A leucine on a surface loop of uS8, a bacterial protein of the small ribosomal subunit, offers a greasy handhold amid tyrosines, histidines and charged side chains. Here a nanobody is edited against that site. Every structure and binding effect comes from computation, so any of them may be mistaken.

The target: MMMTDPIADMLTRIRNAVLAGRRSVEIPASKLKKALAEILQKEGFVEQIELTDAKPAMLMLTLTYRGKQPAIHHIARESKPGHRQYRPADELTSVLNGYGISIISTSQGLMTNKEARKRGIGGEVICSVY

The starting nanobody: QVQLQESGGGLVQAGGSLRLSCAASGTISSAILVGWYRQAPGKERELVAGILGGGTIIYADSVKGRFTISRDNAKNTVYLQMNSLKPEDTAVYYCAVFFPSREGSYRPYEYWGQGTQVTVSS

This is the structural model for those sequences.
């Protein structure tokens, strides 16, 4: 029996692509994964997001690079099934004191730690990126 | 535990240079990030320059091309060469080191120096 953690799968695919020096990665499409990818794009970690017409549909992410250096140096799952990491708004601290971001699942959707803190809402810490 | 001691701050005229040093009491080779942060009065602390665990060097956009971070592993010392200083560079500069924890990079162990004042007059 496989415990399904589609966010962990997505992050692993991105991490493997970065380690291999690949400029793009395909991820099975979902609304949640697209929302996460859009935050990564807004924050400068992903350059472009394309939905393919394959079956099943895939998200093609073009990863941001400056020369040979990827914008993503680290990406990791923080909250997992069986060990959720919910934090109230005042506990949503900066990753590396502001260098990186964490992505938070809130009642108002996915957003960065900075956005969630600004809105005064807590949530589940999904992943960290820097 | 690692203790950090900064030196090299001071008063300088716009266009001038300063070199900051940060001596660590122990090895920082396993750090996720070693670097310099700054905090101006009434503002949030921000990363200025850092060296990631794999050796990649990062800079804030506001200092890119003017500041250079380097390290001397034999001395466990990190340097920040600050050239073409501007009044907006005025801040307390902190040396910081972040180590992995079991909560990953979300809540790393962090160590900070006491800070050194840099004041750039116009």

Numbering runs sequentially along each chain, not by an antibody scheme. The leucine is target L96, initially surrounded by the binder's I32, L33 and F98, while the binder's Y37 hydrogen-bonds to its backbone. Of the binder's variable loops, CDR2 lies against target H73, Y99 and Y130, and CDR3 reaches across the target's strands. Each design is compared with the best so far, called the working design.

Q: What does L52S + P108V do to CDR2 and CDR3?

A: It scores below the starting design. Binder L52 rests against target H73 and Y130, while P108 only grazes target L96. Serine gives up nonpolar surface beside those rings, a plausible cost, but the variant cannot be placed reliably, so its contacts are unknown.

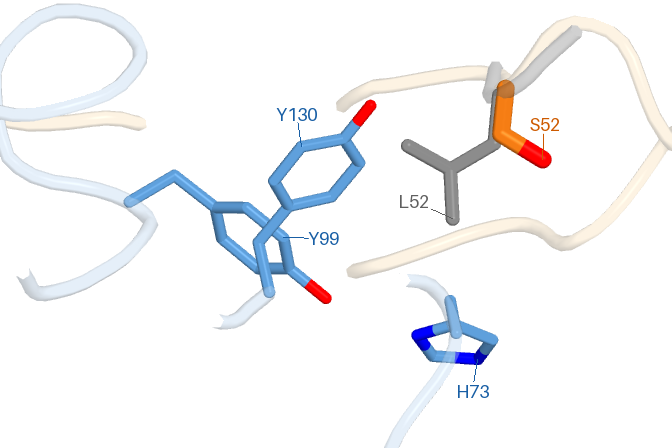
L52S, overlaid on the earlier pose near target H73, Y99 and Y130, with the old side chain gray, the new one orange and target residues blue. Throughout, dashed lines are the polar contacts of just the one model drawn; the text goes by what most predictions agree on, which may be fewer bonds.

Q: How does S105E fare in CDR3?

A: The calculation disfavors it. The binder's serine hydrogen-bonds to target H74 and S128. Glutamate's position is uncertain, but it may be too long for that niche, and target E78 could repel it.

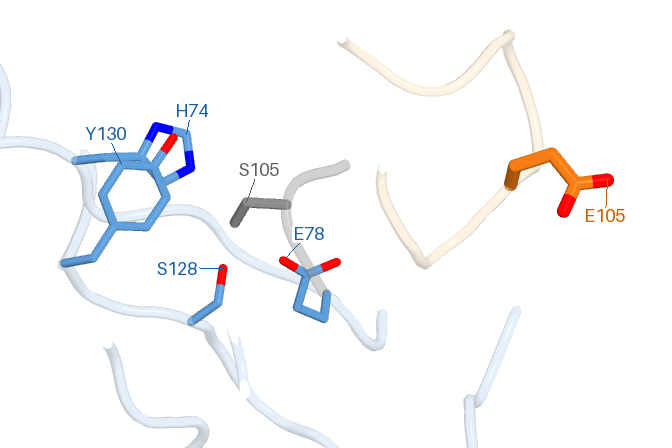
S105E on the earlier pose, with target H74, E78, S128 and Y130.

Q: What about F98L + G104N, both in CDR3?

A: Predicted affinity is lower. Binder F98 leans on target L96, and G104 brushes target E78. A smaller side chain might cover the leucine less well, and losing glycine might constrain the loop, but no trustworthy pose emerges to test either idea.

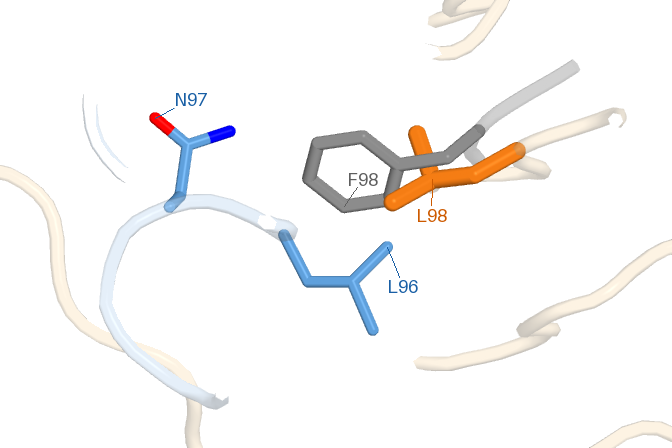
F98L beside target L96 and N97.

Q: And L52Q + F98W?

A: This pair is predicted to impair binding, again with an unresolved pose. Glutamine puts a polar group where leucine met target H73 and Y130, while tryptophan adds bulk where phenylalanine met target L96. Either could be responsible.

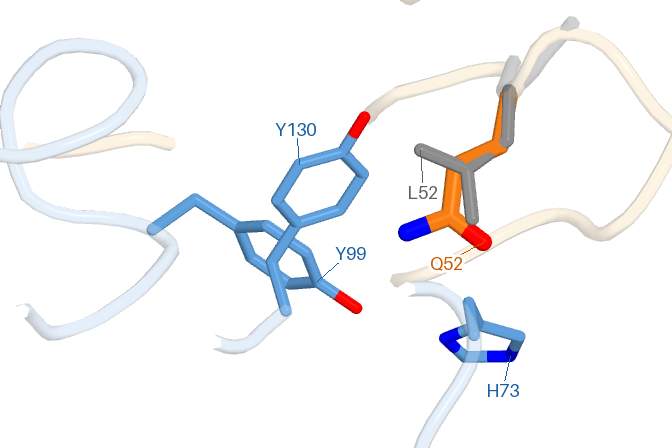
L52Q superimposed on the earlier pose, near target H73, Y99 and Y130.

Q: What happens with T56I + Y106R?

A: The design scores below the start. Binder T56 in CDR2 skims target Q69 and H73, and Y106 in CDR3 lies across target E78 and V125. Arginine might pair with E78, but it sacrifices the ring and brings positive charge near target R87. The model is too uncertain to show what it does.

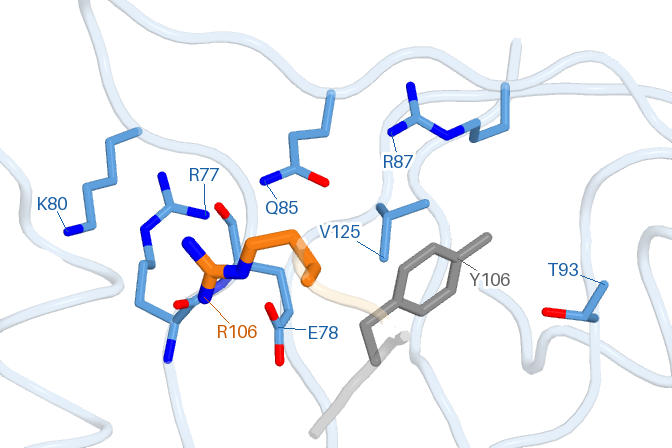
Y106R set on the earlier pose, among target residues including E78, Q85, R87 and V125.

Q: How does CDR3 take E103D + S105K?

A: Predicted binding weakens, and the complex has no dependable geometry. Aspartate shortens a side chain only just within reach of target E78 and R87. Lysine replaces the serine bonded to target H74 and S128. Since glutamate also lost there, size may matter more than charge.

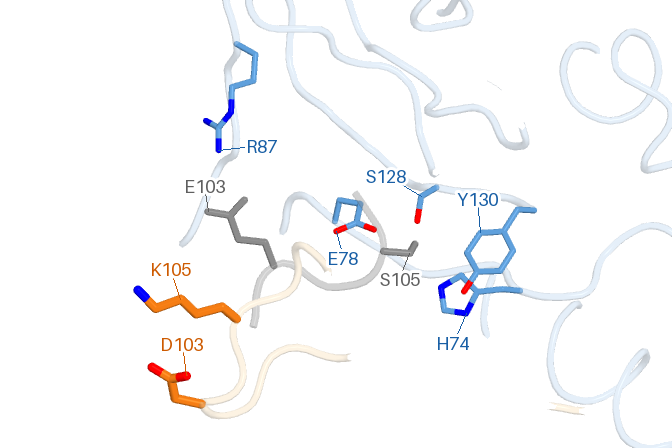
S105K + E103D on the earlier pose, with target H74, E78, R87, S128 and Y130.

Q: What comes of R107N + P108F in CDR3?

A: Predicted affinity is far higher, and this becomes the working design. Binder R107 hydrogen-bonded to the backbone of target E91 but sat near the like charge of target R87; asparagine bonds to target T93 instead. Where proline hardly met target L96, phenylalanine now settles against both L96 and Y130. Added nonpolar contact and relieved repulsion are both plausible, and this pair cannot separate them.

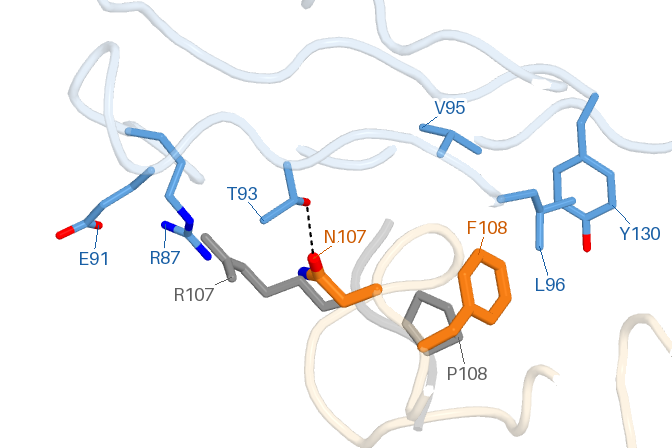
R107N + P108F, with target R87, E91, T93, V95, L96 and Y130.

Q: What follows from L52F + Y106F?

A: The calculation favors it, and both edits are carried forward. In the working design, L52 touched target H73; F52 reaches Y99 and Y130 as well, plausibly suiting this aromatic cluster. Binder 106 loses its hydroxyl bond to target Q85 and its contact with S128, but its ring now lies against E78, Q85, R87 and V125. Nearby, binder E103 gains a salt bridge with target R87.

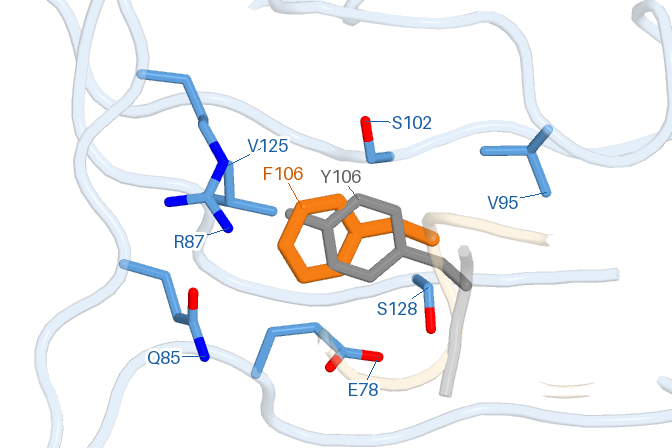
Y106F among target residues including E78, Q85, R87 and V125.

Q: Where does G104N + F106L land?

A: It scores below the working design. Leucine keeps target E78 and V125 but lets go of Q85 and R87, and N104 offers only a glancing touch on R87. The salt bridges from binder E103 to target R87 and binder E44 to target K114 disappear. A flat ring may fill this site better, though the glycine change could also contribute.

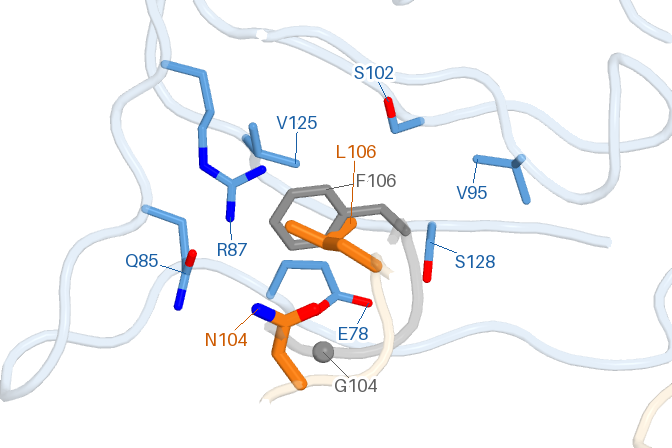
F106L + G104N near target E78, Q85, R87 and V125.

Q: What is the effect of F52L + F108I?

A: It is predicted to impair binding sharply. Leucine holds target H73 and Y130 but loses Y99. Isoleucine keeps target L96 but misses V95 and Y130, which F108 reaches in the working design. Both replacements are hydrophobic, so the shortfall is probably one of size and shape.

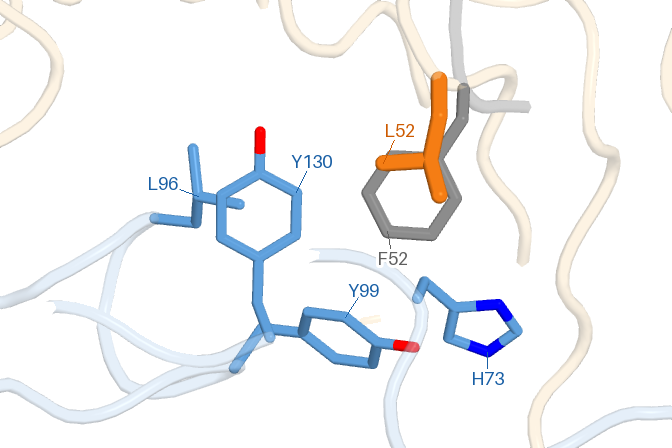
F52L facing target H73, L96, Y99 and Y130.

Q: How about I32V + F52Y, in CDR1 and CDR2?

A: Predicted affinity is much lower. Valine preserves isoleucine's contact with target Y130. Tyrosine stays against target H73 and Y130 but loses Y99, and binder F106 slips off target R87. The added hydroxyl may fit poorly, although the edits are not tested separately.

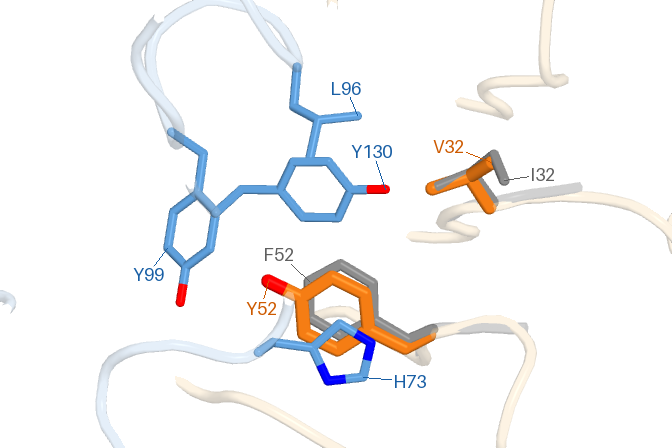
F52Y + I32V, with target H73, L96, Y99 and Y130.

Q: What does F106Y + Y109L do in CDR3?

A: It scores about level with the working design, which stays in place. Tyrosine keeps target E78 and V125, trading Q85 and R87 for V95 and S128, and binder E103 loses its salt bridge. Binder 109 has no lasting target contact in either form. Position 106 seems to accept either ring.

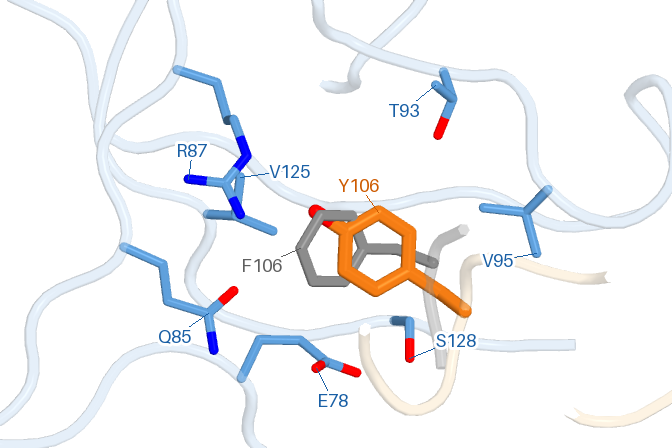
F106Y among target residues including E78, V95, V125 and S128.

Q: What about G54D alone, in CDR2?

A: This edit is predicted to improve binding and joins the working design. Neither glycine nor aspartate holds a steady contact with the target, so the contacts do not explain the gain.

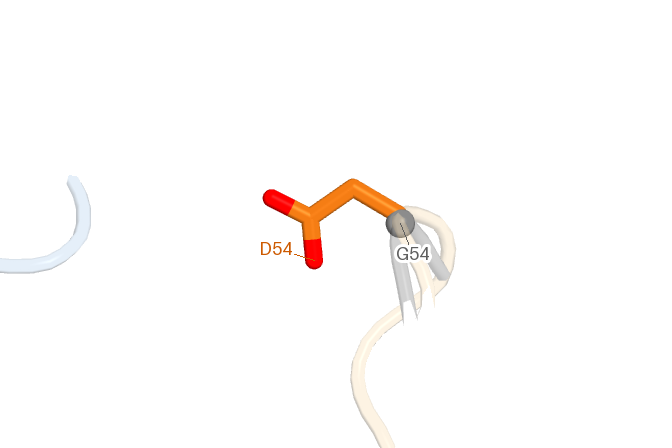
G54D, with no target residue close enough to draw.

Q: And I58Y, further along CDR2?

A: The calculation strongly disfavors it. Isoleucine sits against target Y99; tyrosine keeps that contact and adds R66, while binder T56 gains contacts with target Q69 and H73. Yet in CDR3, S105 loses its snug fit with target H74 and F106 leaves target R87. The larger side chain may shift the whole binder, making new contacts at the expense of better ones.

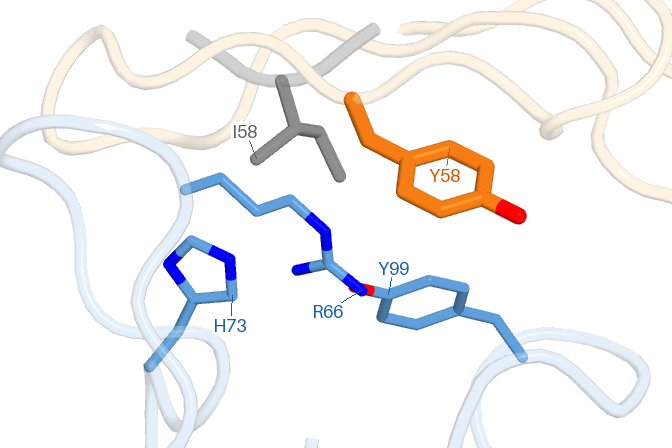
I58Y beside target R66, H73 and Y99.

Q: How does F98T + F106Q compare?

A: It scores far below the working design. Threonine still meets target L96 and adds a hydrogen bond to N97, but binder R45 loses its own bond to N97. Glutamine retains target E78 and V125 without Q85 or R87, and binder S105 parts from target H74. These polar side chains seem poor substitutes for broad rings.

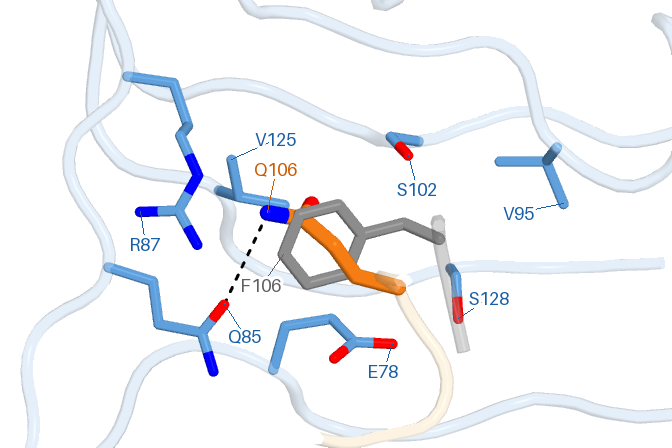
F106Q near target E78, Q85, R87 and V125.

Q: What happens with D54N + E103R?

A: Predicted affinity falls. Binder N54 makes only faint contact with target H73, where aspartate had none. Arginine at 103 replaces the salt bridge to target R87 with a marginal approach between like charges, and binder F106 also loses R87. Charge reversal is the likelier cause, though the edit at 54 may share in it.

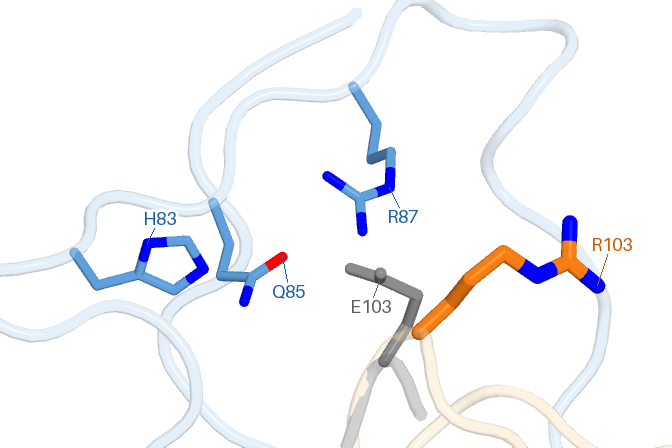
E103R, with target H83, Q85 and R87.

Q: What is the result of F106W + F108P?

A: The calculation disfavors the pair. Tryptophan keeps target E78, Q85, R87 and V125 and adds a backbone hydrogen bond to E78. Proline, however, loses target V95 and scarcely reaches L96. That points toward position 108 as the cost, leaving tryptophan's own merit unsettled.

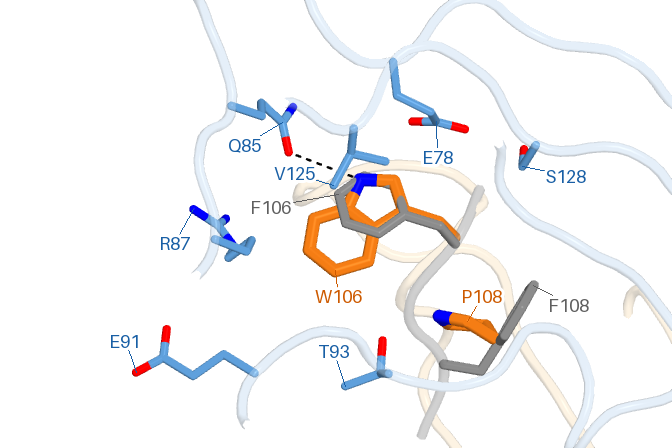
F106W + F108P among target residues including E78, Q85, R87 and V125.

Q: What does I32V + N107R do?

A: It scores above the working design and replaces it. Valine again keeps target Y130. Arginine gives up asparagine's hydrogen bond to target T93, only brushing E91 and T93. Binder E103 gains a backbone bond to target Q85, while F108 loses target V95. These contacts do not clearly explain the gain. Still, the result suggests that F52Y drove the earlier loss alongside I32V, and that P108F mattered more than removing R107.

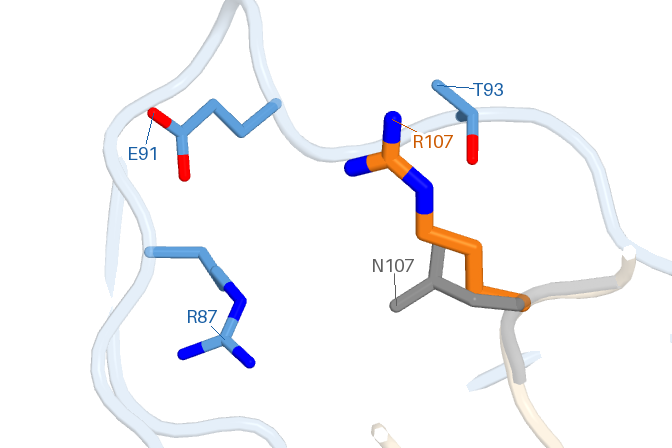
N107R near target R87, E91 and T93.

That design is the best overall, with a confidently modelled interface and predicted affinity far above the start. It carries I32V + L52F + G54D + Y106F + P108F, with position 107 back at arginine.

The final sequence: QVQLQESGGGLVQAGGSLRLSCAASGTISSAVLVGWYRQAPGKERELVAGIFGDGTIIYADSVKGRFTISRDNAKNTVYLQMNSLKPEDTAVYYCAVFFPSREGSFRFYEYWGQGTQVTVSS

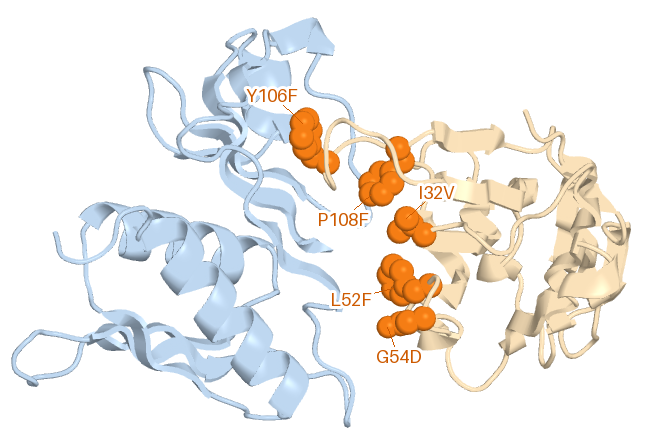
The final complex, with the target pale blue, the binder pale orange and side chains that differ from the start as orange spheres.

What does this target want? The predictions favor broad nonpolar contact around its L96, Y99 and Y130. Phenylalanines at binder 98 and 108 join L33 against target L96, while F52 spans target H73, Y99 and Y130. Binder 106 appears to need an aromatic ring over target E78 and V125, with phenylalanine and tyrosine looking comparable.

Around that core, the models favor a small hydrogen-bonding serine at binder 105, glutamate at 103 opposite target R87, isoleucine at 58 and, for unclear reasons, aspartate at 54. The framework contributes too, though it is never edited: Y37, R45 and W112 meet the target's L96 and N97, L47 meets Y99, and E44 pairs with K114.

The calculations argue against long charged side chains at 105, positive charge at 103, tyrosine at 52 or 58, and smaller or polar replacements for the binder's phenylalanines. Most of those lessons rest on paired edits, so they are less certain for any one position.